# Fitting a helical minibinder to a UBTD2-like domain

The starting design is a helical minibinder of 84 residues, modelled against a DC-UbP/UBTD2 N-terminal domain-containing protein from Rhynchospora.

Target sequence: MGCAGSTPSGAEETPKKLRKPKPWKHTEAITVEQLRQMRDEFWDTSPHYGGRKEIWDALKAATEADLSLAQAIIDSAGIIVSNPDLSLCYDALGNKYELPKFVLSEPTNLIRDS

Starting design: GLSKAEKNRLKKELQRIILRAILSKELSIEEAQEILEDLLIELADLTKESLDRFYEKIQKYIAKGFFTKEEIEFIERFFREMRQ

In silico complex, binder last:
């Protein structure tokens, strides 16, 4: 039953496995175009308030990728994941990167035909 | 056979190459997903017997033009070392 020589619970030494964000519902139903505008504004403005452009670019790519590629991006960029859904990350210099739900996934009440 | 450490060293470099290619716009996200999956599946089961086949697969991707000179040199050195 026990695993002699198993990896200790020091998850910080091995990259955390990413997971899909939990489903969420926006406070109001929004259209696909509104979501796109919110996402564009977030990605365009957040780097001005801190962090490194290279890390912001890698995070954006990770949110657009499937889990396997997202994991590869995170590992290669040296991003330290505090929340496995990518909502809270750090770089090696200690810069904090907070990603809101609307860049991580679509809300369940998204309006698709406007 | 190839050790876990050797496979991991190549895995890390392939992932880094793919990330660089994405950020430089040489690969789309969709292309990168397909290429990385293709490479990592075969890398997981890589043996001395399948080494040349895997090398030929990587050469086909190199021919697509998104590898830098330095990345190609790493690949060539890696396979040279593994054949010894």
């Amino acid at each position: 039953m026990g695993c002699a020589g198993s990896t200790p619970s020091g998850a910080e030494e091995t990259p955390k496995k990413l997971r899909k964000p939990k489903p969420w519902k926006h406070t109001e139903a929004i259209t696909v175009e509104q979501l796109r505008q919110m996402r564009d504004e977030f990605w365009d403005t957040s780097p001005h308030y801190g962090g490194r452009k290279e890390i912001w670019d890698a995070l954006k790519a990770a949110t657009e990728a499937d889990l396997s590629l997202a994991q590869a991006i995170i590992d290669s960029a040296g991003i330290i994941v505090s929340n496995p859904d990518l909502s809270l990350c750090y770089d090696a210099l200690g810069n904090k990167y907070e990603l809101p739900k609307f860049v991580l996934s679509e809300p369940t009440n998204l309006i698709r035909d406007s | 056979g190839l050790s876990k450490a050797e496979k991991n060293r190549l895995k890390k470099e392939l992932q880094r190459i793919i990330l660089r290619a994405i950020l430089s716009k040489e690969l789309s996200i969709e292309e990168a997903q397909e290429i990385l999956e293709d490479l990592l599946i075969e890398l997981a089961d890589l043996t001395k017997e399948s080494l040349d086949r895997f090398y030929e697969k990587i050469q086909k991707y190199i021919a697509k033009g998104f590898f830098t000179k330095e990345e190609i040199e790493f690949i060539e050195r890696f396979f040279r070392e593994m054949r010894q």

The binder lays its first two helices across a mostly helical patch of the target. From helix 1, Q15 rests on target A72, L19 on I73, S76 and A77, I22 on L69 and I73, and L23 on D57. Binder Q15 and R16 also form backbone hydrogen bonds to target S76.

From helix 2, I29 meets target A61, E64 and A65, while A32 and L36 lean on L69. Binder Q33 lies against target A65, D66 and L69 and hydrogen-bonds to the D66 backbone.

All structures and outcomes here come from comparing computed predictions, not from measurements.

## Trial 1: How does proline fare early in helix 2?

Prediction: I29P is predicted to weaken binding sharply. Isoleucine covers target A61, E64 and A65, whereas the proline variant has no reliable placement on the target. Proline has less reach and constrains the backbone, and either could be responsible.

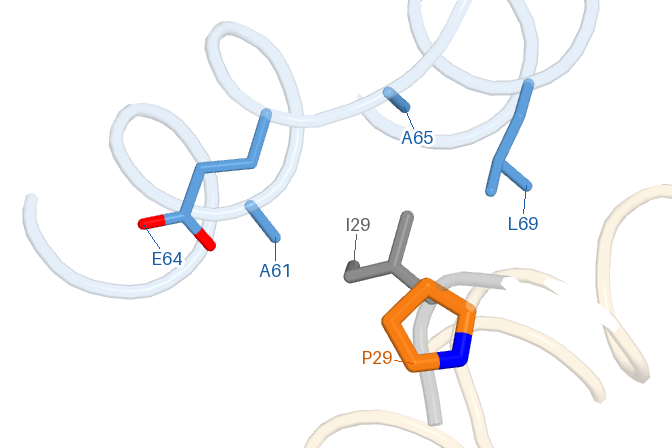
I29P beside target A61, E64, A65 and L69, with the old side chain in gray, the new one in orange and target residues in blue. Only one of the repeated predictions is pictured each time, with dashes for its possible hydrogen bonds; a bond that most other predictions lack is treated as absent in the text.

## Trial 2: What does a larger side chain do at position 19?

Prediction: L19W brings a large predicted loss. Leucine fits against target I73, S76 and A77, but with tryptophan no convincing complex forms. Both are hydrophobic, so the likely problem is shape, with the broad indole ring holding the helices apart.

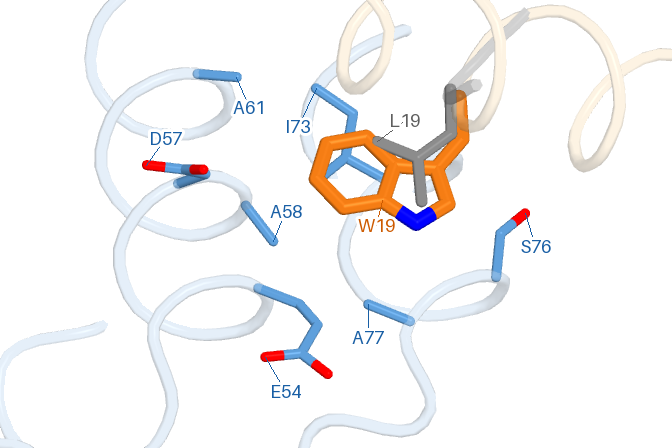
L19W among target residues including I73, S76 and A77.

## Trial 3: What happens with methionine at 16 and alanine at 29?

Prediction: R16M/I29A underperforms badly in silico. In the running best, the R16 backbone bonds to target S76 and I29 covers A61, E64 and A65. The variant finds no dependable position. Alanine would remove much of that nonpolar cover, though the loss of arginine may also matter.

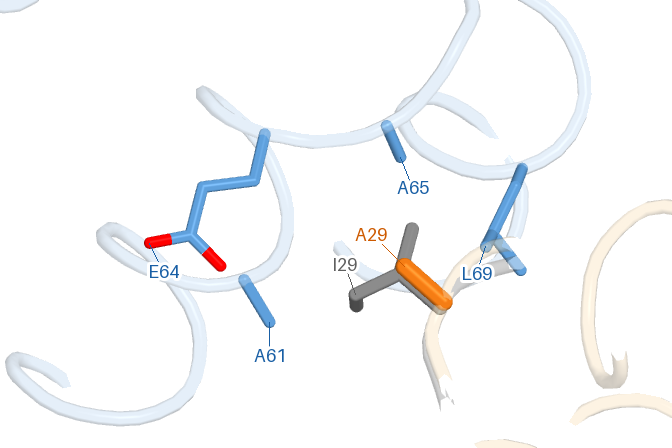
I29A overlaid on the earlier design's pose, near target A61, E64, A65 and L69.

## Trial 4: Does the branching of residue 43 matter?

Prediction: L43I is predicted to be advantageous and becomes the running best. Neither side chain at this helix 2 position keeps in touch with the target, so contacts do not explain the gain. Branching closer to the backbone may adjust the binder's internal packing.

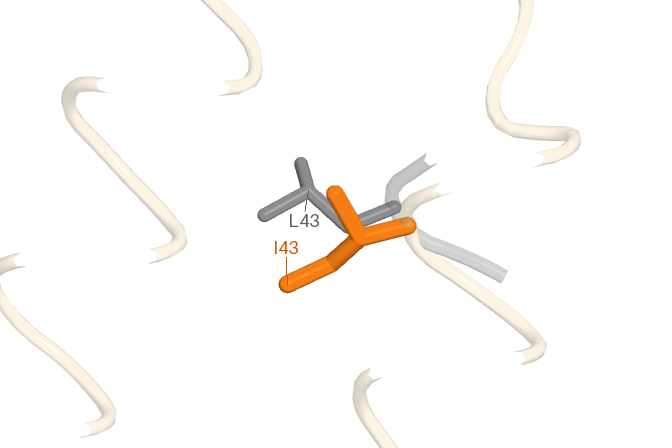
L43I, with no target residue near enough to draw.

## Trial 5: What comes of more nonpolar surface at 15 and 32?

Prediction: Q15L/A32M is predicted to be severely damaging. Q15 rests on target A72 and A32 on L69, and replacing both leaves the binder's placement uncertain. Alanine may allow a close approach that methionine obstructs, but the two substitutions cannot be judged separately.

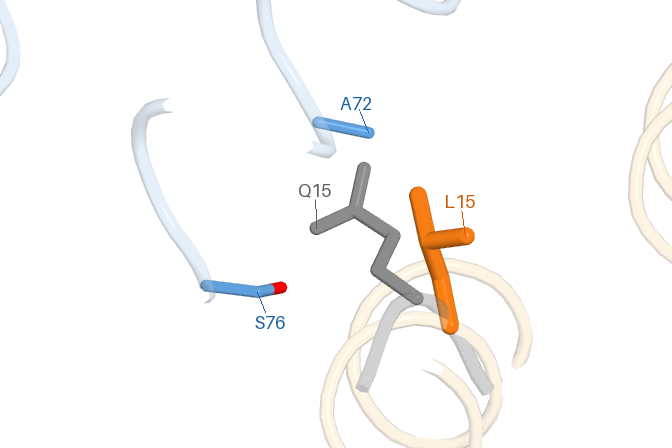
Q15L next to target A72 and S76.

## Trial 6: How do serine at 15 and lysine at 33 compare with glutamines?

Prediction: Q15S/Q33K gives a steep predicted loss. Q15 touches target A72, while Q33 sits against A65, D66 and L69 and bonds to the D66 backbone. No clear binding mode remains in the variant. Lysine looks attractive beside an aspartate, yet its charged amine cannot accept a hydrogen bond as glutamine's amide can. That may contribute, as may serine's shorter reach.

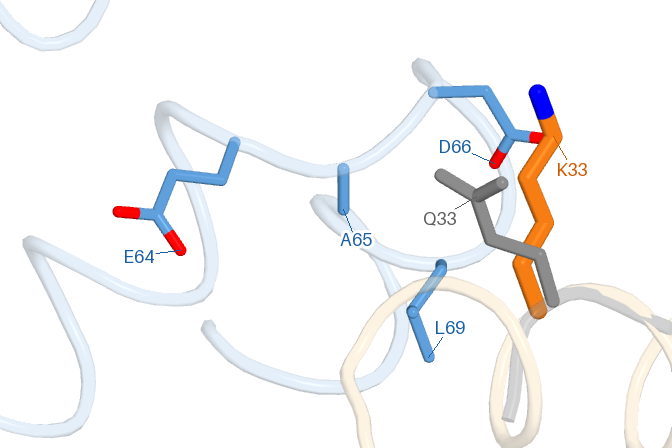
Q33K superimposed on the earlier design's pose, with target E64, A65, D66 and L69.

## Trial 7: What if residue 23 shrinks while residue 29 grows?

Prediction: L23V/I29W is predicted to weaken binding greatly. The contacts of L23 with target D57, and of I29 with A61, E64 and A65, give way to a poorly defined complex. Valine might fall short of its partner, tryptophan might crowd its site, or both.

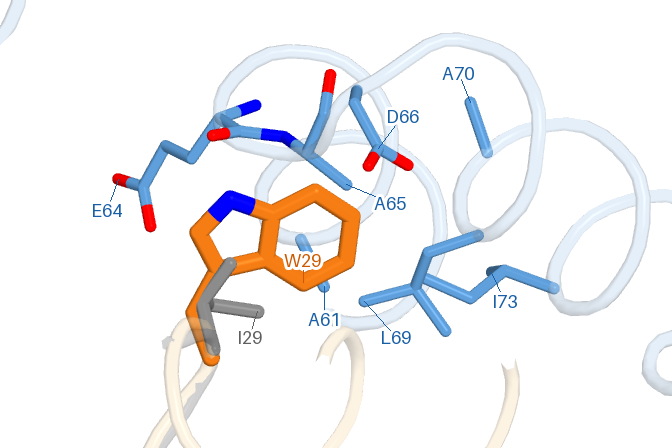
I29W placed on the earlier design's pose, among target residues including A61, E64, A65 and L69.

## Trial 8: What do conservative swaps do at 29 and 32?

Prediction: I29L/A32V falls far behind the running best in silico. I29 meets target A61, E64 and A65, and A32 meets L69, but the variant does not settle into a reliable pose. Leucine only moves a branch and valine adds two methyl groups, which suggests a tight fit at one or both positions.

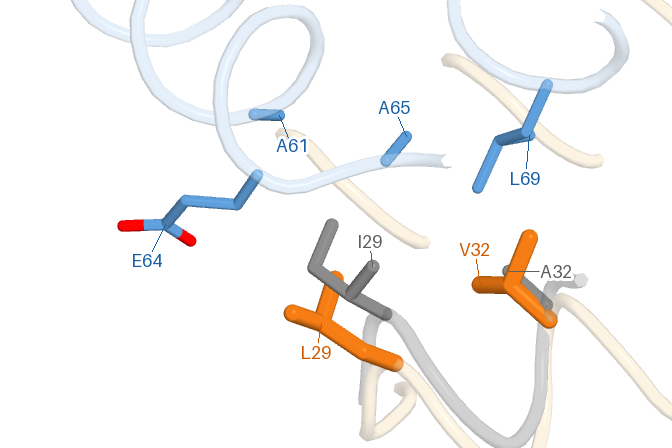
I29L/A32V overlaid on the earlier design's pose, beside target A61, E64, A65 and L69.

## Trial 9: How does an acid compare with an amide at 33?

Prediction: Q33E is predicted to strengthen binding and joins L43I in the running best. Glutamate keeps the hydrogen bond to the target's D66 backbone and the packing against D66 and L69, while the A65 contact drops away.

The gain comes despite a new negative charge close to that of D66. One plausible reading is that glutamate preserves glutamine's reach while accepting a backbone hydrogen bond more strongly, enough to outweigh the repulsion.

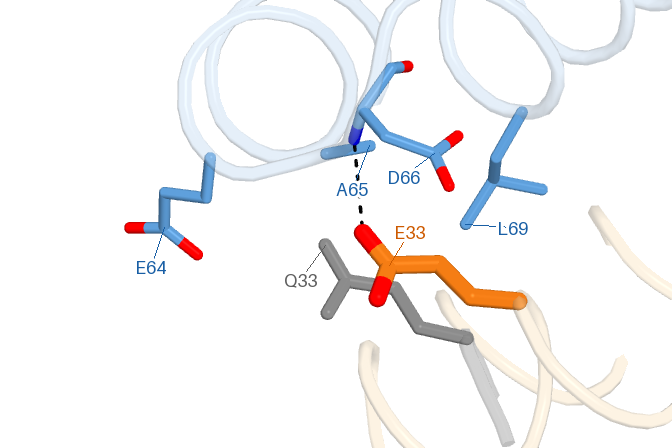
Q33E with target E64, A65, D66 and L69.

## Trial 10: What follows from serine at 1 and proline at 42?

Prediction: G1S/E42P is a predicted loss. Neither position holds a lasting target contact before or after, yet the interface shifts. Binder L19 loses target I73 and I22 loses L69, while L36 picks up S68. Proline may distort helix 2, although this pair alone cannot assign the cause.

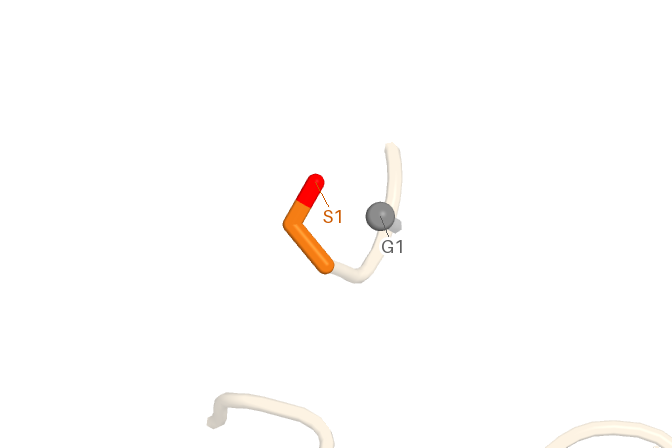
G1S, with no target residue within drawing range.

## Trial 11: Does side-chain size matter at 39?

Prediction: L39V is predicted to be tolerated, with no clear advantage, so leucine stays. Neither residue consistently reaches the target from this part of helix 2, which may be why trimming it makes little difference.

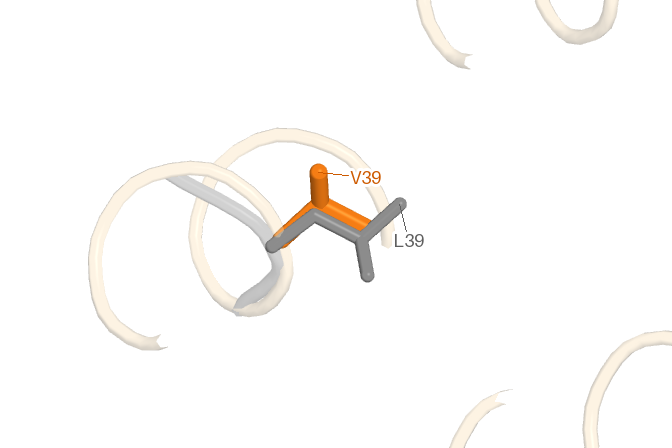
L39V, with no target residue close enough to show.

## Trial 12: What does serine at 1 do alone?

Prediction: G1S performs about level with the running best in silico and is not kept. The binder's first residue lies in a loop and makes no persistent target contact as glycine or serine.

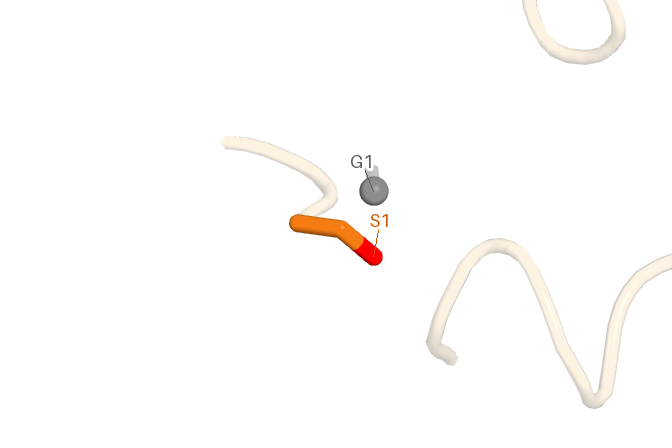
G1S, shown without target residues because none is close enough.

## Trial 13: What does proline at 42 do alone?

Prediction: E42P is predicted to be damaging, so glutamate stays. Neither residue engages the target steadily, but binder L36 again gains a contact with target S68. Together with trial 12, this points to proline as the source of the loss in trial 10. It lacks the backbone NH that helices rely on and may bend helix 2.

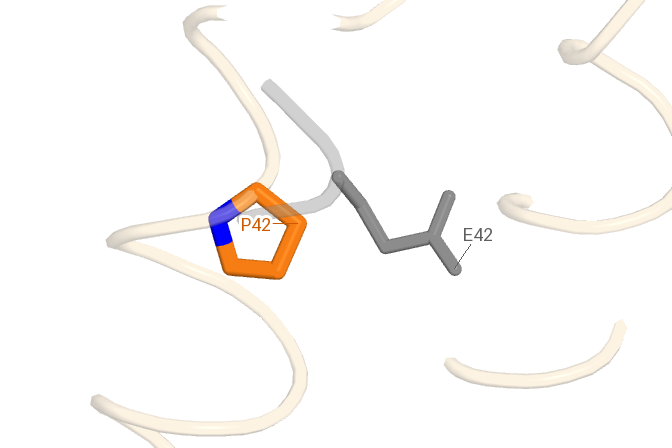
E42P, too far from the target for any of its residues to be drawn.

## Trial 14: How does a shorter, neutral side chain fare at 33?

Prediction: E33N produces a large predicted loss. Glutamate bonds to the target's D66 backbone and lies against D66 and L69, whereas the asparagine variant cannot be placed with confidence. Neutral glutamine supported a bound pose here, so length is the likelier issue: asparagine is one carbon shorter and may not reach.

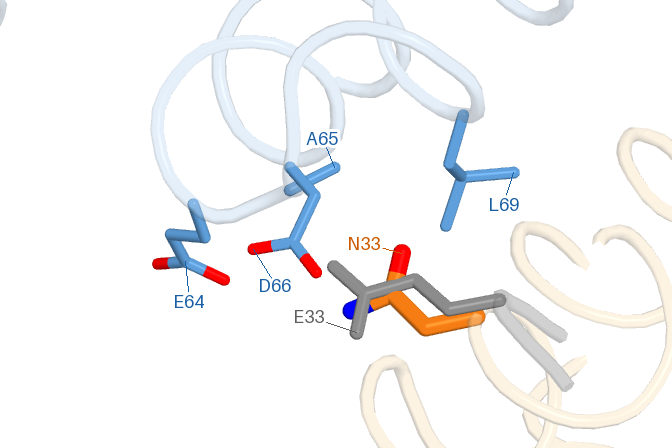
E33N near target E64, A65, D66 and L69.

## Trial 15: What does a charge do at position 18?

Prediction: I18E is predicted to weaken binding drastically. This helix 1 isoleucine only grazes target L69, yet the glutamate variant has no well-defined docking position. So light a contact hardly explains the result. The charge may be poorly solvated beside the nonpolar interface, or it may disturb the binder's own packing.

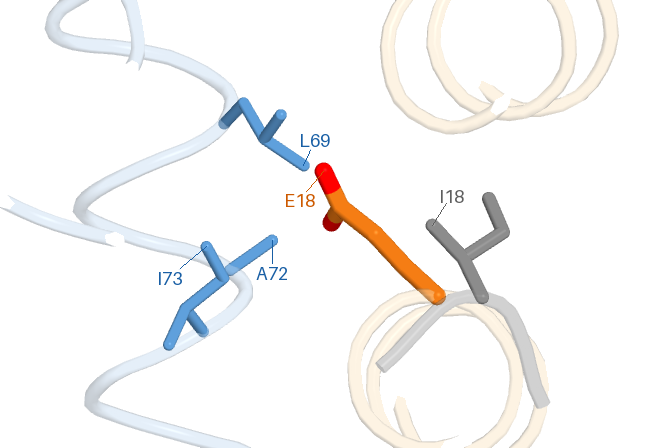
I18E superimposed on the earlier design's pose, with target L69, A72 and I73.

## Trial 16: What happens with lysines at 15 and 30?

Prediction: Q15K/E30K outperforms the running best in silico, and both substitutions are kept. K15 rests on target A72 just as glutamine did, while position 30 on helix 2 has no regular target contact in either form. The contacts therefore leave the gain unexplained. A more positive binder may suit a site carrying E54, D57, E64 and D66, but neither lysine can be credited alone.

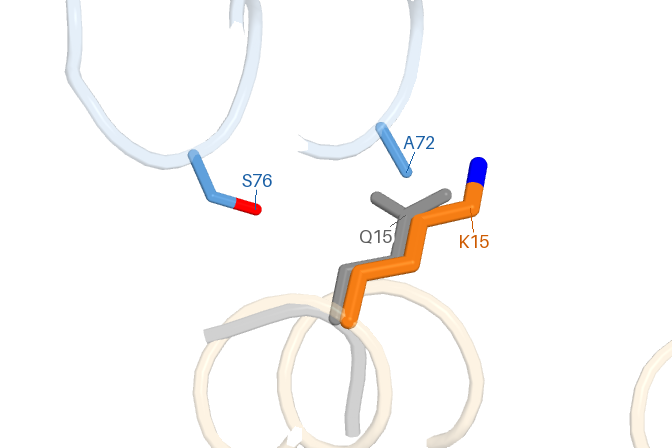
Q15K beside target A72 and S76.

## The best design

The overall best carries Q15K/E30K/Q33E/L43I. It far outperforms the starting design in silico, and its interface is predicted with confidence.

Final sequence: GLSKAEKNRLKKELKRIILRAILSKELSIKEAEEILEDLLIEIADLTKESLDRFYEKIQKYIAKGFFTKEEIEFIERFFREMRQ

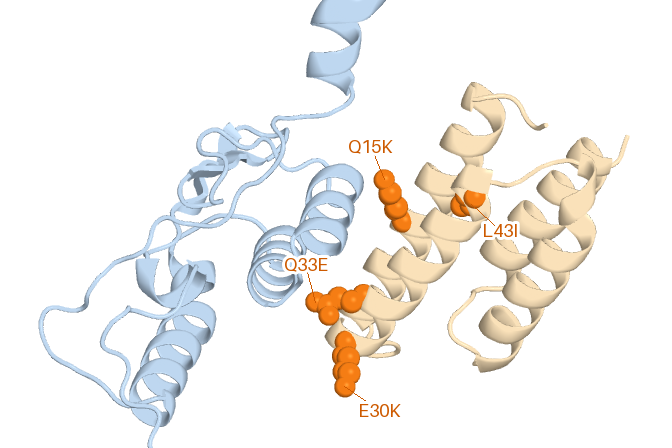
The final complex, with the target in pale blue, the binder in pale orange and the side chains of Q15K/E30K/Q33E/L43I as orange spheres.

## What this target wants from a binder

The predictions favor a closely fitted aliphatic face. Binder I22, A32 and L36 gather around target L69, L19 covers I73, S76 and A77, L23 meets D57, and I29 lies over A61, E64 and A65. Leucine is strongly preferred to tryptophan at 19. Keeping isoleucine at 29 and alanine at 32 looks safest, though most of that evidence comes from paired substitutions.

At binder position 33, the predictions favor a hydrogen-bond acceptor long enough to reach the target's D66 backbone, with glutamate ahead of glutamine and far ahead of asparagine. Around this core, they prefer isoleucine at 43 and lysines at 15 and 30 taken together.

The changes to avoid are proline at 29 or 42 in helix 2, an acid at 18, and probably extra bulk where the binder's helices already sit close against the target.